# Side-chain changes in an antibody Fv against a DUF6916 protein

The binder, an antibody Fv, covers a surface of strands, a helix and adjoining loops on the DUF6916 domain-containing protein of Stakelama pacifica. Acidic, basic and small hydrophobic side chains lie close together there.

Target: MPEVQDYARAADQVFDVLLGDSSIAMTLVEIDKLSPHPGAMREAFSLIFRSESQLVLPQRTYSMRNRSIENAEPVGVFLVPIGRDAKGVRYQAVFN

Starting Fv: VH: QVQLQQSGPGLVKPSQTLSLTCAISGDSISSSFYRANWIRQSPSRGLEWLGRIVIFDGTYNDYALSVKSRITINPDTSKNQFSLQLNSVTPEDTAVYYCARKTRGQPFYLAIWGQGTLVTVSS VL: DIQMTQSPSSLSASVGDRVTITCRASQTIIEGLAWYQQKPGKAPKLLIYAASSLESGVPSRFSGSGSGTDFTLTISSLQPEDFATYYCQQRLGPITFGQGTKVEIK

Modelled complex:
């Protein structure tokens, strides 16, 4: 599981969201620290990804790969669409 | 409204260090997930991205390969500024230097630019 | 790094002309491309993002198109204030810019 520091280093980088034979590109545009739950063993954080496509992906776990990392292994990420505007669709991923 | 104001000397001698500062108004460098860039422009190479700083639970840098061995970008949170240092300059480093950043929450398109600083590297 | 090649390097046109500038990436870029306008003595100004979306406050005579490796900026009816140099920019990897296209008004 990538640490929050790995995502901080990936600021504004493009990730592929794998959809079988195709993919949608998303950019990591924001990271926020969250309050930990009772019993949490690590700092909780959320990521905001933005696609420039107007296609809204349903809430689901997707395989995501950082395009800027050569031979990156896909990581399962639960994405929630949280808004659409003229510049595309925003998605949130929360890590506990 | 976010604005970037540059400062620093316009003349640097060969082999010395070029040092520039970018002051931020309308935002805080200590704000969550702050990111900013240095870009330069010369007649021979056009617009050239030099590097960036990312501030989130620490400081992270990415530098262009062409300058990676000579460049440093640092924050100064007490002055709400960030800096560029480029070591061992030659006349080929003569350029207009810009600091720039994207609008928060948007894809990486540089919407906010400093006014530019011409730095001449000459004896 | 992804190289961005603009064509032409310069052009001259009259007020009212349709002007087309192209930008080619050395590999497929997924998130699209940005176009900037720069007037002498000024910082670049963002015109187009995501290949075809107009930045706020930019006149509707500017438009962008393209995908993959080939992109185009079009000025439908050139105005005197459009005398400037235009740059494309990719952001899939480390930022790189095209070499610029200087547009001169006859």
């Amino acid at each position: 599981m990538p640490e929050v520091q790995d995502y901080a280093r990936a600021a504004d980088q493009v990730f592929d969201v794998l959809l079988g034979d195709s993919s949608i590109a998303m950019t990591l545009v924001e990271i926020d620290k969250l309050s930990p739950h009772p019993g949490a063993m690590r700092e909780a954080f959320s990521l905001i990804f933005r696609s420039e496509s107007q296609l809204v992906l349903p809430q689901r776990t997707y395989s995501m790969r950082n395009r800027s990392i050569e031979n990156a292994e896909p990581v399962g990420v639960f994405l929630v669409p949280i808004g659409r505007d003229a510049k595309g669709v925003r998605y949130q991923a929360v890590f506990n | 409204q976010v604005q970037l104001q540059q400062s620093g000397p316009g003349l640097v001698k060969p082999s010395q260090t070029l040092s520039l500062t970018c002051a931020i108004s309308g935002d805080s460098i200590s704000s969550s997930f702050y990111r900013a860039n240095w870009i330069r422009q010369s007649p021979s190479r056009g617009l050239e991205w030099l590097g960036r700083i990312v501030i989130f639970d620490g400081t992270y840098n990415d530098y262009a390969l062409s300058v990676k061995s000579r460049i440093t970008i640092n924050p100064d949170t007490s002055k709400n500024q960030f800096s560029l240092q480029l070591n061992s300059v030659t006349p080929e480093d003569t350029a207009v230097y810009y600091c720039a950043r994207k609008t928060r929450g948007q894809p990486f398109y540089l919407a906010i630019w400093g006014q530019g600083t011409l730095v001449t590297v000459s004896s | 790094d992804i190289q961005m090649t603009q064509s032409p390097s310069s052009l001259s046109a009259s007020v009212g002309d349709r002007v087309t500038i192209t930008c080619r990436a050395s590999q497929t870029i997924i998130e699209g491309l940005a176009w900037y306008q720069q007037k002498p003595g000024k910082a670049p100004k963002l015109l187009i993002y995501a290949a075809s979306s107009l930045e706020s406050g930019v006149p509707s005579r500017f438009s962008g198109s393209g995908s993959g490796t080939d992109f185009t900026l079009t000025i439908s009816s050139l105005q005197p204030e459009d005398f400037a140099t235009y740059y494309c920019q990719q952001r899939l990897g480390p930022i790189t810019f095209g070499q610029g296209t200087k547009v001169e008004i006859k």

All structures and outcomes are computed, and none has experimental confirmation. Numbering is sequential along each chain and follows no antibody scheme. Binder residues are labelled heavy-chain or light-chain, and the residues they contact are the target's.

## Step 1: heavy-chain p.Asp57Asn/p.Tyr60Ile/p.Gln106Gly

Heavy-chain Asp57 forms a salt bridge with target Lys33, Tyr60 lies against the helix at Gln5, Ala8 and Arg9, and Gln106 hydrogen-bonds to Lys87. Predicted affinity goes down, so the starting design stays.

Asn57 offers only a hydrogen bond, Ile60 misses Gln5, and Gly106 releases Lys87. Together these losses probably outweigh the salt bridges gained elsewhere.

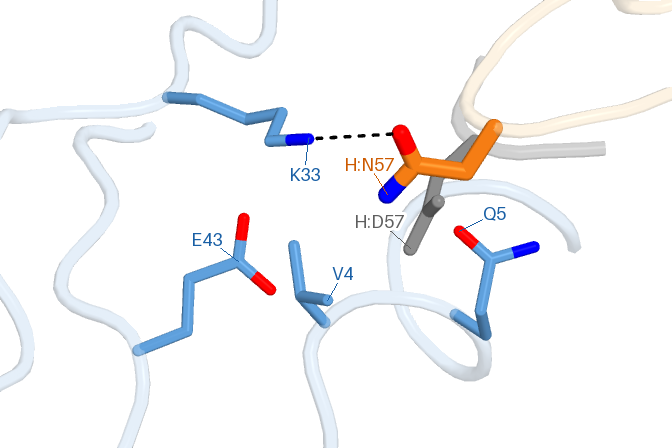
Heavy-chain p.Asp57Asn near target Lys33 and Glu43, with the old side chain gray, the new one orange and target residues blue. Each close-up shows one of several predicted models, with close polar atoms joined by dashes; the description keeps to bonds found in a majority of the models.

## Step 2: heavy-chain p.Phe33Leu/p.Tyr34Phe, light-chain p.Gly32Phe

In CDR-H1, heavy-chain Phe33 covers target Ala11, Val29, Glu30 and Ile31, while Tyr34 makes no lasting contact. Light-chain Gly32 grazes Glu52. Modelled with the target, the variant appears to bind more strongly and is carried forward.

Leu33 gives up Val29 and Phe34 stays outside the interface, but light-chain Phe32 now spans Val14, Ala25 and Glu52. A ring filling vacant space is the likeliest explanation, although that change is not isolated.

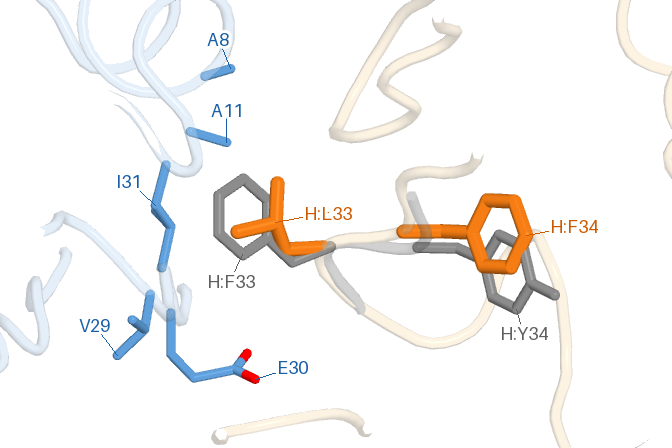
Heavy-chain p.Phe33Leu/p.Tyr34Phe near target Ala11, Val29, Glu30 and Ile31.

## Step 3: heavy-chain p.Tyr109Phe, light-chain p.Phe32Val/p.Leu92Ile

Heavy-chain Tyr109 hydrogen-bonds to target Glu52. Light-chain Phe32 covers Val14, Ala25 and Glu52, and Leu92 meets Val14 and Arg67. Predicted binding worsens, and the changes are dropped.

Ile92 keeps both partners, but Phe109 lacks the bonding hydroxyl and Val32 only brushes Glu52. Either loss could account for the decline.

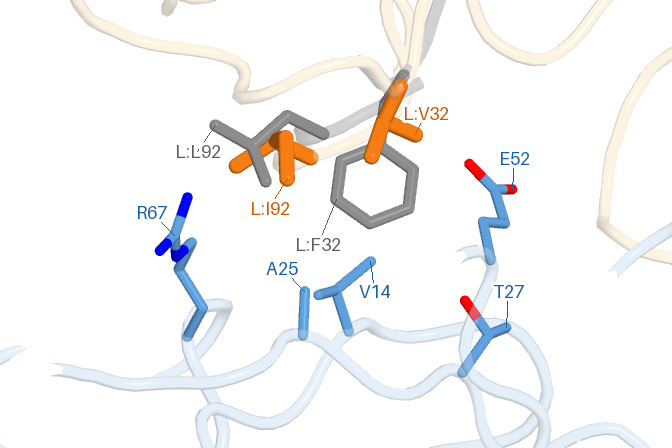
Light-chain p.Phe32Val/p.Leu92Ile near target Val14, Ala25, Glu52 and Arg67.

## Step 4: light-chain p.Ile29Val

Light-chain Ile29, in CDR-L1, has no stable target contact. Shortening it leaves predicted binding about as it is, and isoleucine is retained.

Val29 also stays clear of the target, which may explain the tolerance, although heavy-chain Gly105 loses a backbone bond to Arg50.

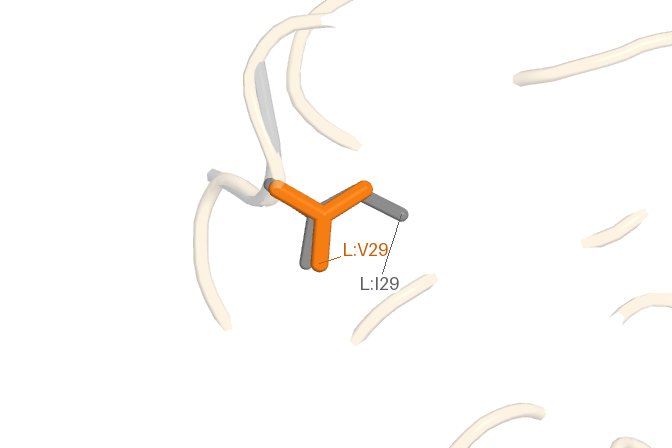
Light-chain p.Ile29Val, with no target residue near enough to draw.

## Step 5: heavy-chain p.Asp57Glu/p.Arg104Tyr/p.Gly105Ala

Heavy-chain Asp57 pairs with target Lys33, Arg104 skims Glu30, and the Gly105 backbone bonds to Glu30 and Arg50. Swapped into the best design so far, the changes scarcely alter computed binding and are not kept.

Glu57 preserves the salt bridge, Tyr104 remains peripheral, and the Ala105 backbone bonds to Lys87 instead. The exchanges seem to balance.

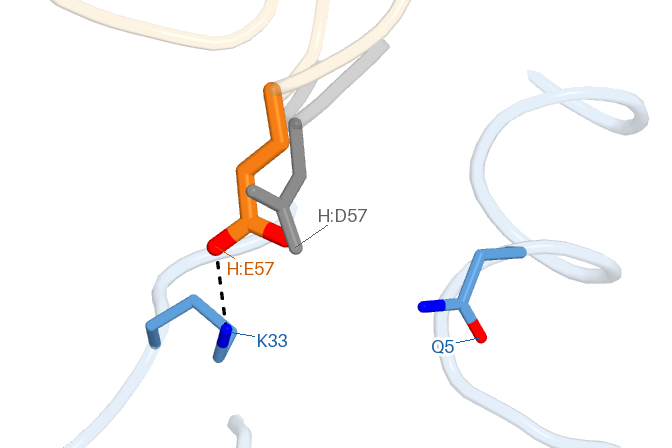
Heavy-chain p.Asp57Glu near target Gln5 and Lys33.

## Step 6: heavy-chain p.Tyr60Ser/p.Gly105Leu, light-chain p.Arg91Tyr

Heavy-chain Tyr60 rests on target Ala8 and Arg9, and Gly105 bonds to Glu30 and Arg50. Light-chain Arg91 bonds to Thr27 and the Asp12 backbone. Predicted affinity falls sharply, and the variant is discarded.

Its placement is too uncertain for contacts to be read. Lost helix coverage or crowding in CDR-H3 is plausible, but no single change can be blamed.

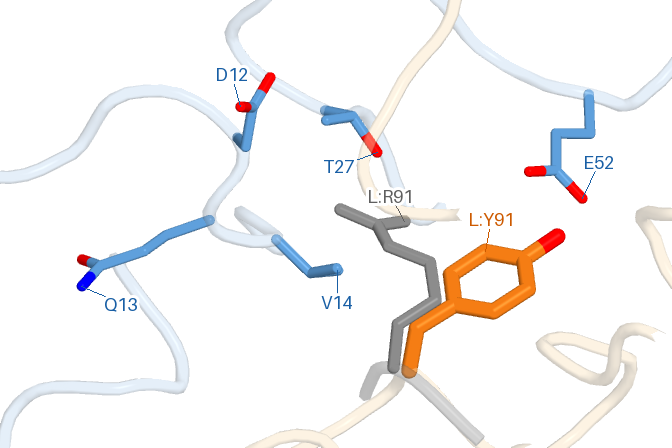
Light-chain p.Arg91Tyr, laid onto the earlier design's pose, near target Asp12, Thr27 and Glu52.

## Step 7: heavy-chain p.Phe56Trp/p.Phe108Asn, light-chain p.Ala50Tyr

Heavy-chain Phe56 sits among target Val4, Ala8, Ile31 and Lys33. Heavy-chain Phe108 leans on Glu52, which light-chain Ala50 just reaches. The modelled variant appears to be a weaker binder and is set aside.

Trp56 adds Asp32 and Tyr50 presses against Glu52, but Asn108 disengages and heavy-chain Arg52 loses its Asp12 salt bridge. The larger rings may displace their neighbours.

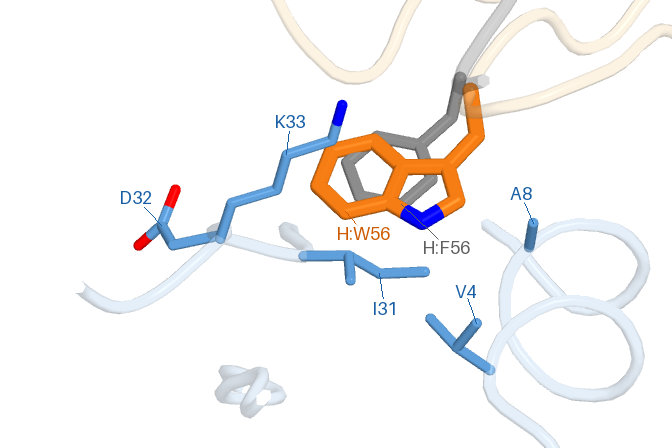
Heavy-chain p.Phe56Trp near target Val4, Ala8, Ile31, Asp32 and Lys33.

## Step 8: heavy-chain p.Arg35Glu

Heavy-chain Arg35, in CDR-H1, forms salt bridges with target Asp12 and Glu30 and bonds to the Val29 backbone. Predicted binding with glutamate worsens greatly, so arginine stays.

Glu35 loses these interactions and puts a negative charge beside Asp12, whose bridge to heavy-chain Arg52 also breaks. This lone change strongly suggests that the acidic patch needs a positive partner.

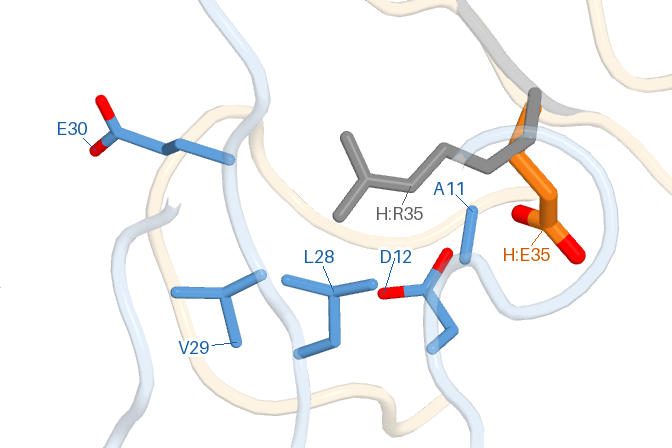
Heavy-chain p.Arg35Glu near target Asp12, Val29 and Glu30.

## Step 9: heavy-chain p.Phe108Pro

Heavy-chain Phe108, in CDR-H3, lies against target Glu52. Proline here strengthens predicted binding and is carried forward.

Pro108 settles against Asp12 and Thr27, and heavy-chain Lys102 gains a bond to the Val29 backbone, although two polar links elsewhere lapse. Proline restricts the backbone and may hold the loop in a better-fitting shape, which asparagine would not do.

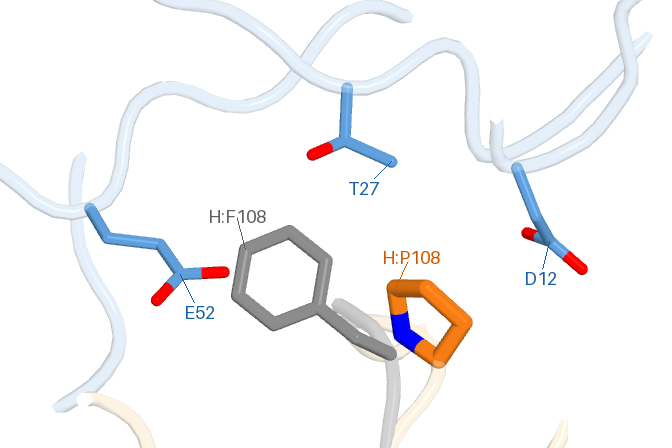
Heavy-chain p.Phe108Pro near target Asp12, Thr27 and Glu52.

## Step 10: heavy-chain p.Leu33Phe/p.Ala36Gly/p.Gln106Ser

Heavy-chain Leu33 touches target Ala11, Glu30 and Ile31, Ala36 has no regular partner, and Gln106 bonds to Lys87. Placed in the best design so far, the changes make little difference to modelled binding and are not adopted.

Phe33 regains Val29, Gly36 stays uninvolved, and Ser106 loses the Lys87 bond. Heavy-chain position 33 apparently accepts either hydrophobic residue, though gains and losses may cancel.

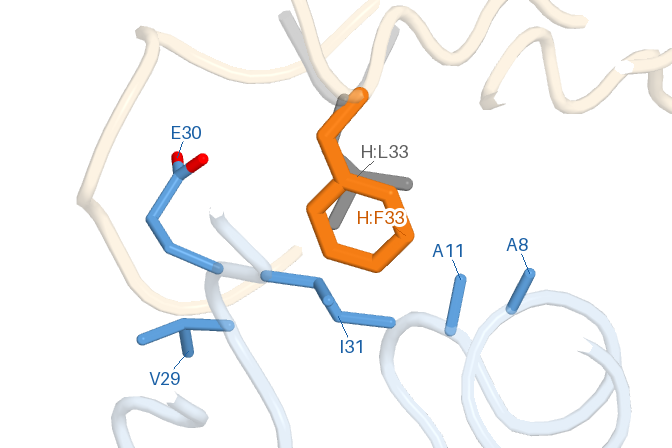
Heavy-chain p.Leu33Phe near target Ala11, Val29, Glu30 and Ile31.

## Step 11: heavy-chain p.Thr103Glu/p.Gln106Thr, light-chain p.Arg91Tyr

Heavy-chain Thr103 lacks a steady partner, and Gln106 bonds to target Lys87. Light-chain Arg91 engages Thr27 and pairs with Glu52. Predicted affinity goes up, and all three changes are kept.

Glu103 forms a salt bridge with Lys87 as Thr106 withdraws, and Tyr91 lies against Glu52 and hydrogen-bonds to it. Heavy-chain Arg52 and Arg104 gain bridges to Asp12 and Glu30, respectively. Better charge pairing probably contributes, and Tyr91 now looks a less likely cause of the fall in step 6.

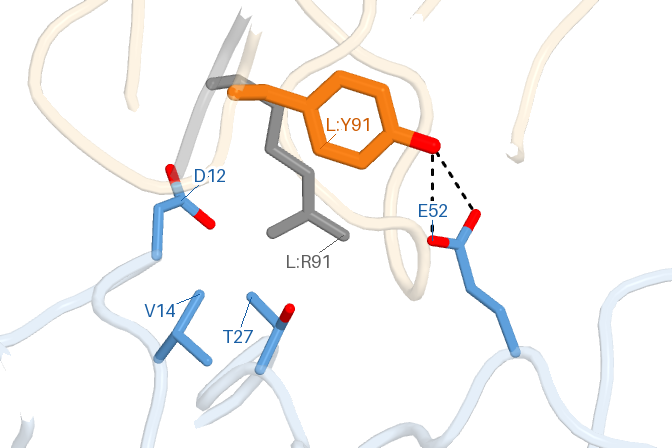
Light-chain p.Arg91Tyr near target Asp12, Val14, Thr27 and Glu52.

## Step 12: heavy-chain p.Gly105Asp, light-chain p.Tyr91Lys/p.Leu92Phe

The heavy-chain Gly105 backbone bonds to target Glu30 and Arg50. Light-chain Tyr91 holds Glu52, and Leu92 touches Val14 and Arg67. In the modelled complex, the variant seems a far weaker binder and is rejected.

Asp105 forms salt bridges with Arg50 and Arg90, and Lys91 with Glu52, while Phe92 leaves Val14. Poorer light-chain packing may matter, but the contacts do not explain so large a drop.

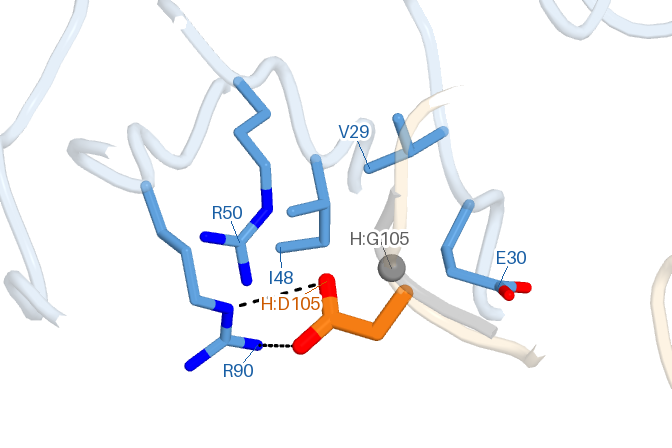
Heavy-chain p.Gly105Asp near target Glu30, Arg50 and Arg90.

## Step 13: heavy-chain p.Phe56Trp/p.Arg104Gly/p.Gly105Phe

Heavy-chain Phe56 contacts target Val4, Ala8, Ile31 and Lys33, Arg104 pairs with Glu30, and Gly105 bonds to Glu30 and Arg50. Computed binding worsens, and none of the changes is kept.

Trp56 finds no extra partner, and Gly104 forfeits the salt bridge. Phe105 covers Val29, Glu30 and Arg90 but loses its backbone bond to Glu30. The added bulk seemingly fails to repay the lost polar interactions.

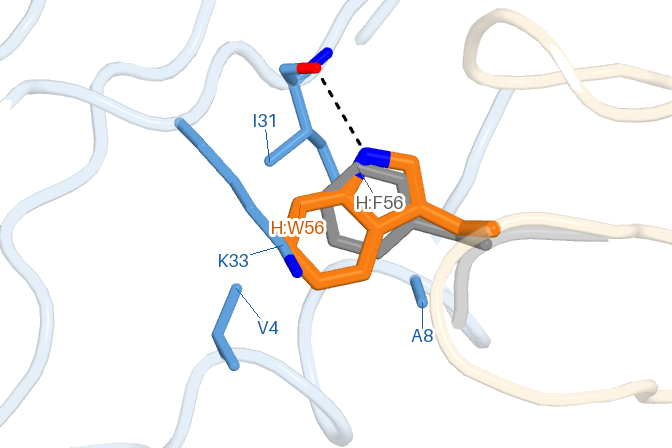
Heavy-chain p.Phe56Trp near target Val4, Ala8, Ile31 and Lys33.

## Step 14: heavy-chain p.Arg35Asn/p.Tyr60Pro, light-chain p.Tyr91Asn

Heavy-chain Arg35 bridges target Asp12 and Glu30, Tyr60 covers Gln5, Ala8 and Arg9, and light-chain Tyr91 holds Glu52. The changes greatly weaken predicted binding and are dropped.

Asn35 has just a hydrogen bond to Asp12, Pro60 touches only Arg9, and Asn91 leaves Glu52. Losing the arginine is probably costly, as in step 8, but all three sites give up contact.

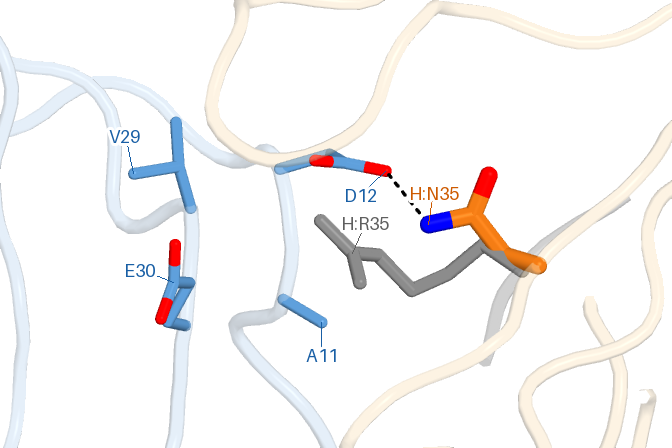
Heavy-chain p.Arg35Asn near target Ala11, Asp12, Val29 and Glu30.

## Step 15: heavy-chain p.Leu33Asp/p.Pro107Glu, light-chain p.Leu92Asp

Heavy-chain Leu33 rests on target Ala11, Glu30 and Ile31, and Pro107 on Thr27 and Glu52. Light-chain Leu92 meets Val14 and Arg67. Introduced into the best design so far, the changes impair predicted binding and are not retained.

Asp33 bonds to the Ile31 backbone, Asp92 pairs with Arg67 but leaves Val14, and Glu107 sits near the like-charged Glu52. Salt bridges to Glu30 and Lys87 disappear. Extra negative charge probably unsettles pairing on this acidic stretch.

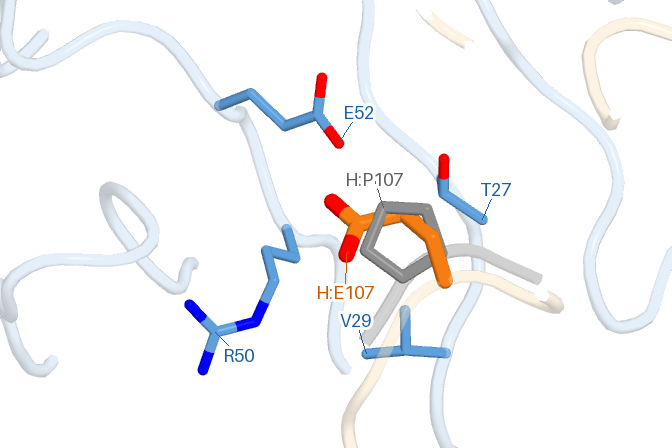
Heavy-chain p.Pro107Glu near target Thr27, Arg50 and Glu52.

## Step 16: heavy-chain p.Tyr109Lys, light-chain p.Phe32Leu/p.Glu55Asp

Heavy-chain Tyr109 grazes target Glu52 and Lys87. Light-chain Phe32 covers Val14 and Ala25, and Glu55 skims Lys87. Predicted affinity drops steeply, and the variant is discarded.

Lys109 and Asp55 make no lasting contact, Leu32 misses Ala25, and heavy-chain Glu103 loses its Lys87 bridge. Reduced coverage at light-chain position 32 may contribute, as in step 3, but hardly explains the whole decline.

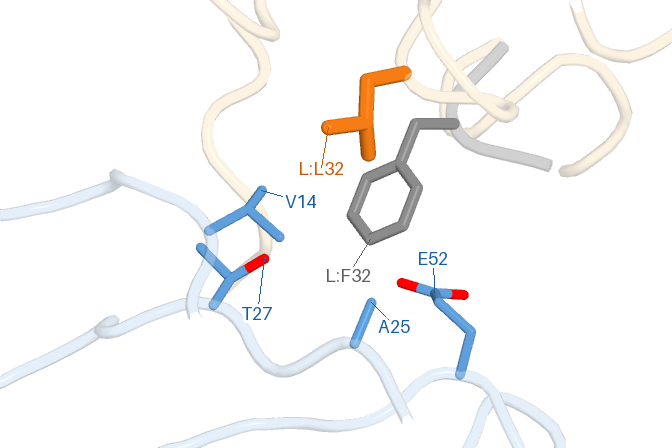
Light-chain p.Phe32Leu near target Val14, Ala25, Thr27 and Glu52.

## The resulting design

The best design overall comes from step 11. It carries heavy-chain p.Phe33Leu/p.Tyr34Phe/p.Thr103Glu/p.Gln106Thr/p.Phe108Pro and light-chain p.Gly32Phe/p.Arg91Tyr. Its interface is confidently modelled, and it is predicted to bind far better than the starting Fv.

Final Fv: VH: QVQLQQSGPGLVKPSQTLSLTCAISGDSISSSLFRANWIRQSPSRGLEWLGRIVIFDGTYNDYALSVKSRITINPDTSKNQFSLQLNSVTPEDTAVYYCARKERGTPPYLAIWGQGTLVTVSS VL: DIQMTQSPSSLSASVGDRVTITCRASQTIIEFLAWYQQKPGKAPKLLIYAASSLESGVPSRFSGSGSGTDFTLTISSLQPEDFATYYCQQYLGPITFGQGTKVEIK

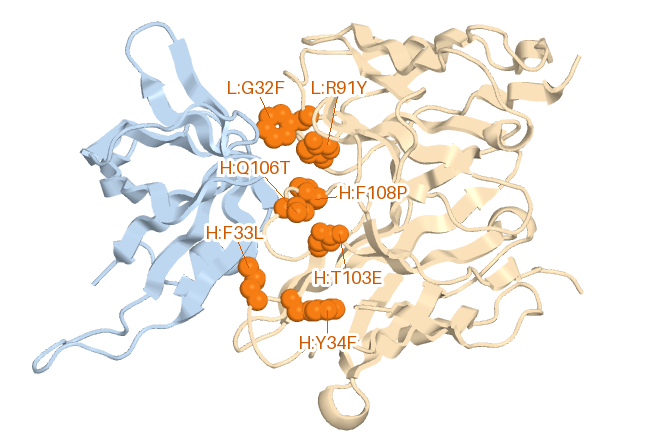
The whole final complex, with the target pale blue, the binder pale orange and side chains that differ from the start as orange spheres.

## What this target wants from a binder

The predictions favor positive charge opposite target Asp12 and Glu30. Heavy-chain Arg35 has the clearest support, with Arg52, Lys102 and Arg104 around it. Acidic side chains fit at heavy-chain Asp57 and Glu103, facing target Lys33 and Lys87.

They also favor aromatic cover for the helix from heavy-chain Phe56 and Tyr60, a hydrophobic residue at heavy-chain position 33, light-chain Phe32 and Leu92 over target Val14, and light-chain Tyr91 against Glu52. These preferences rest on grouped changes, whereas the benefit of heavy-chain Pro108 is seen in isolation. Heavy-chain position 105 appears best kept small.

The predictions disfavor binder acids near target Asp12, Glu30 or Glu52. Variants with smaller side chains at heavy-chain position 60 or light-chain position 32, or tryptophan at heavy-chain position 56, also fare worse. A new salt bridge alone is no assurance of better predicted binding when packing is lost alongside it.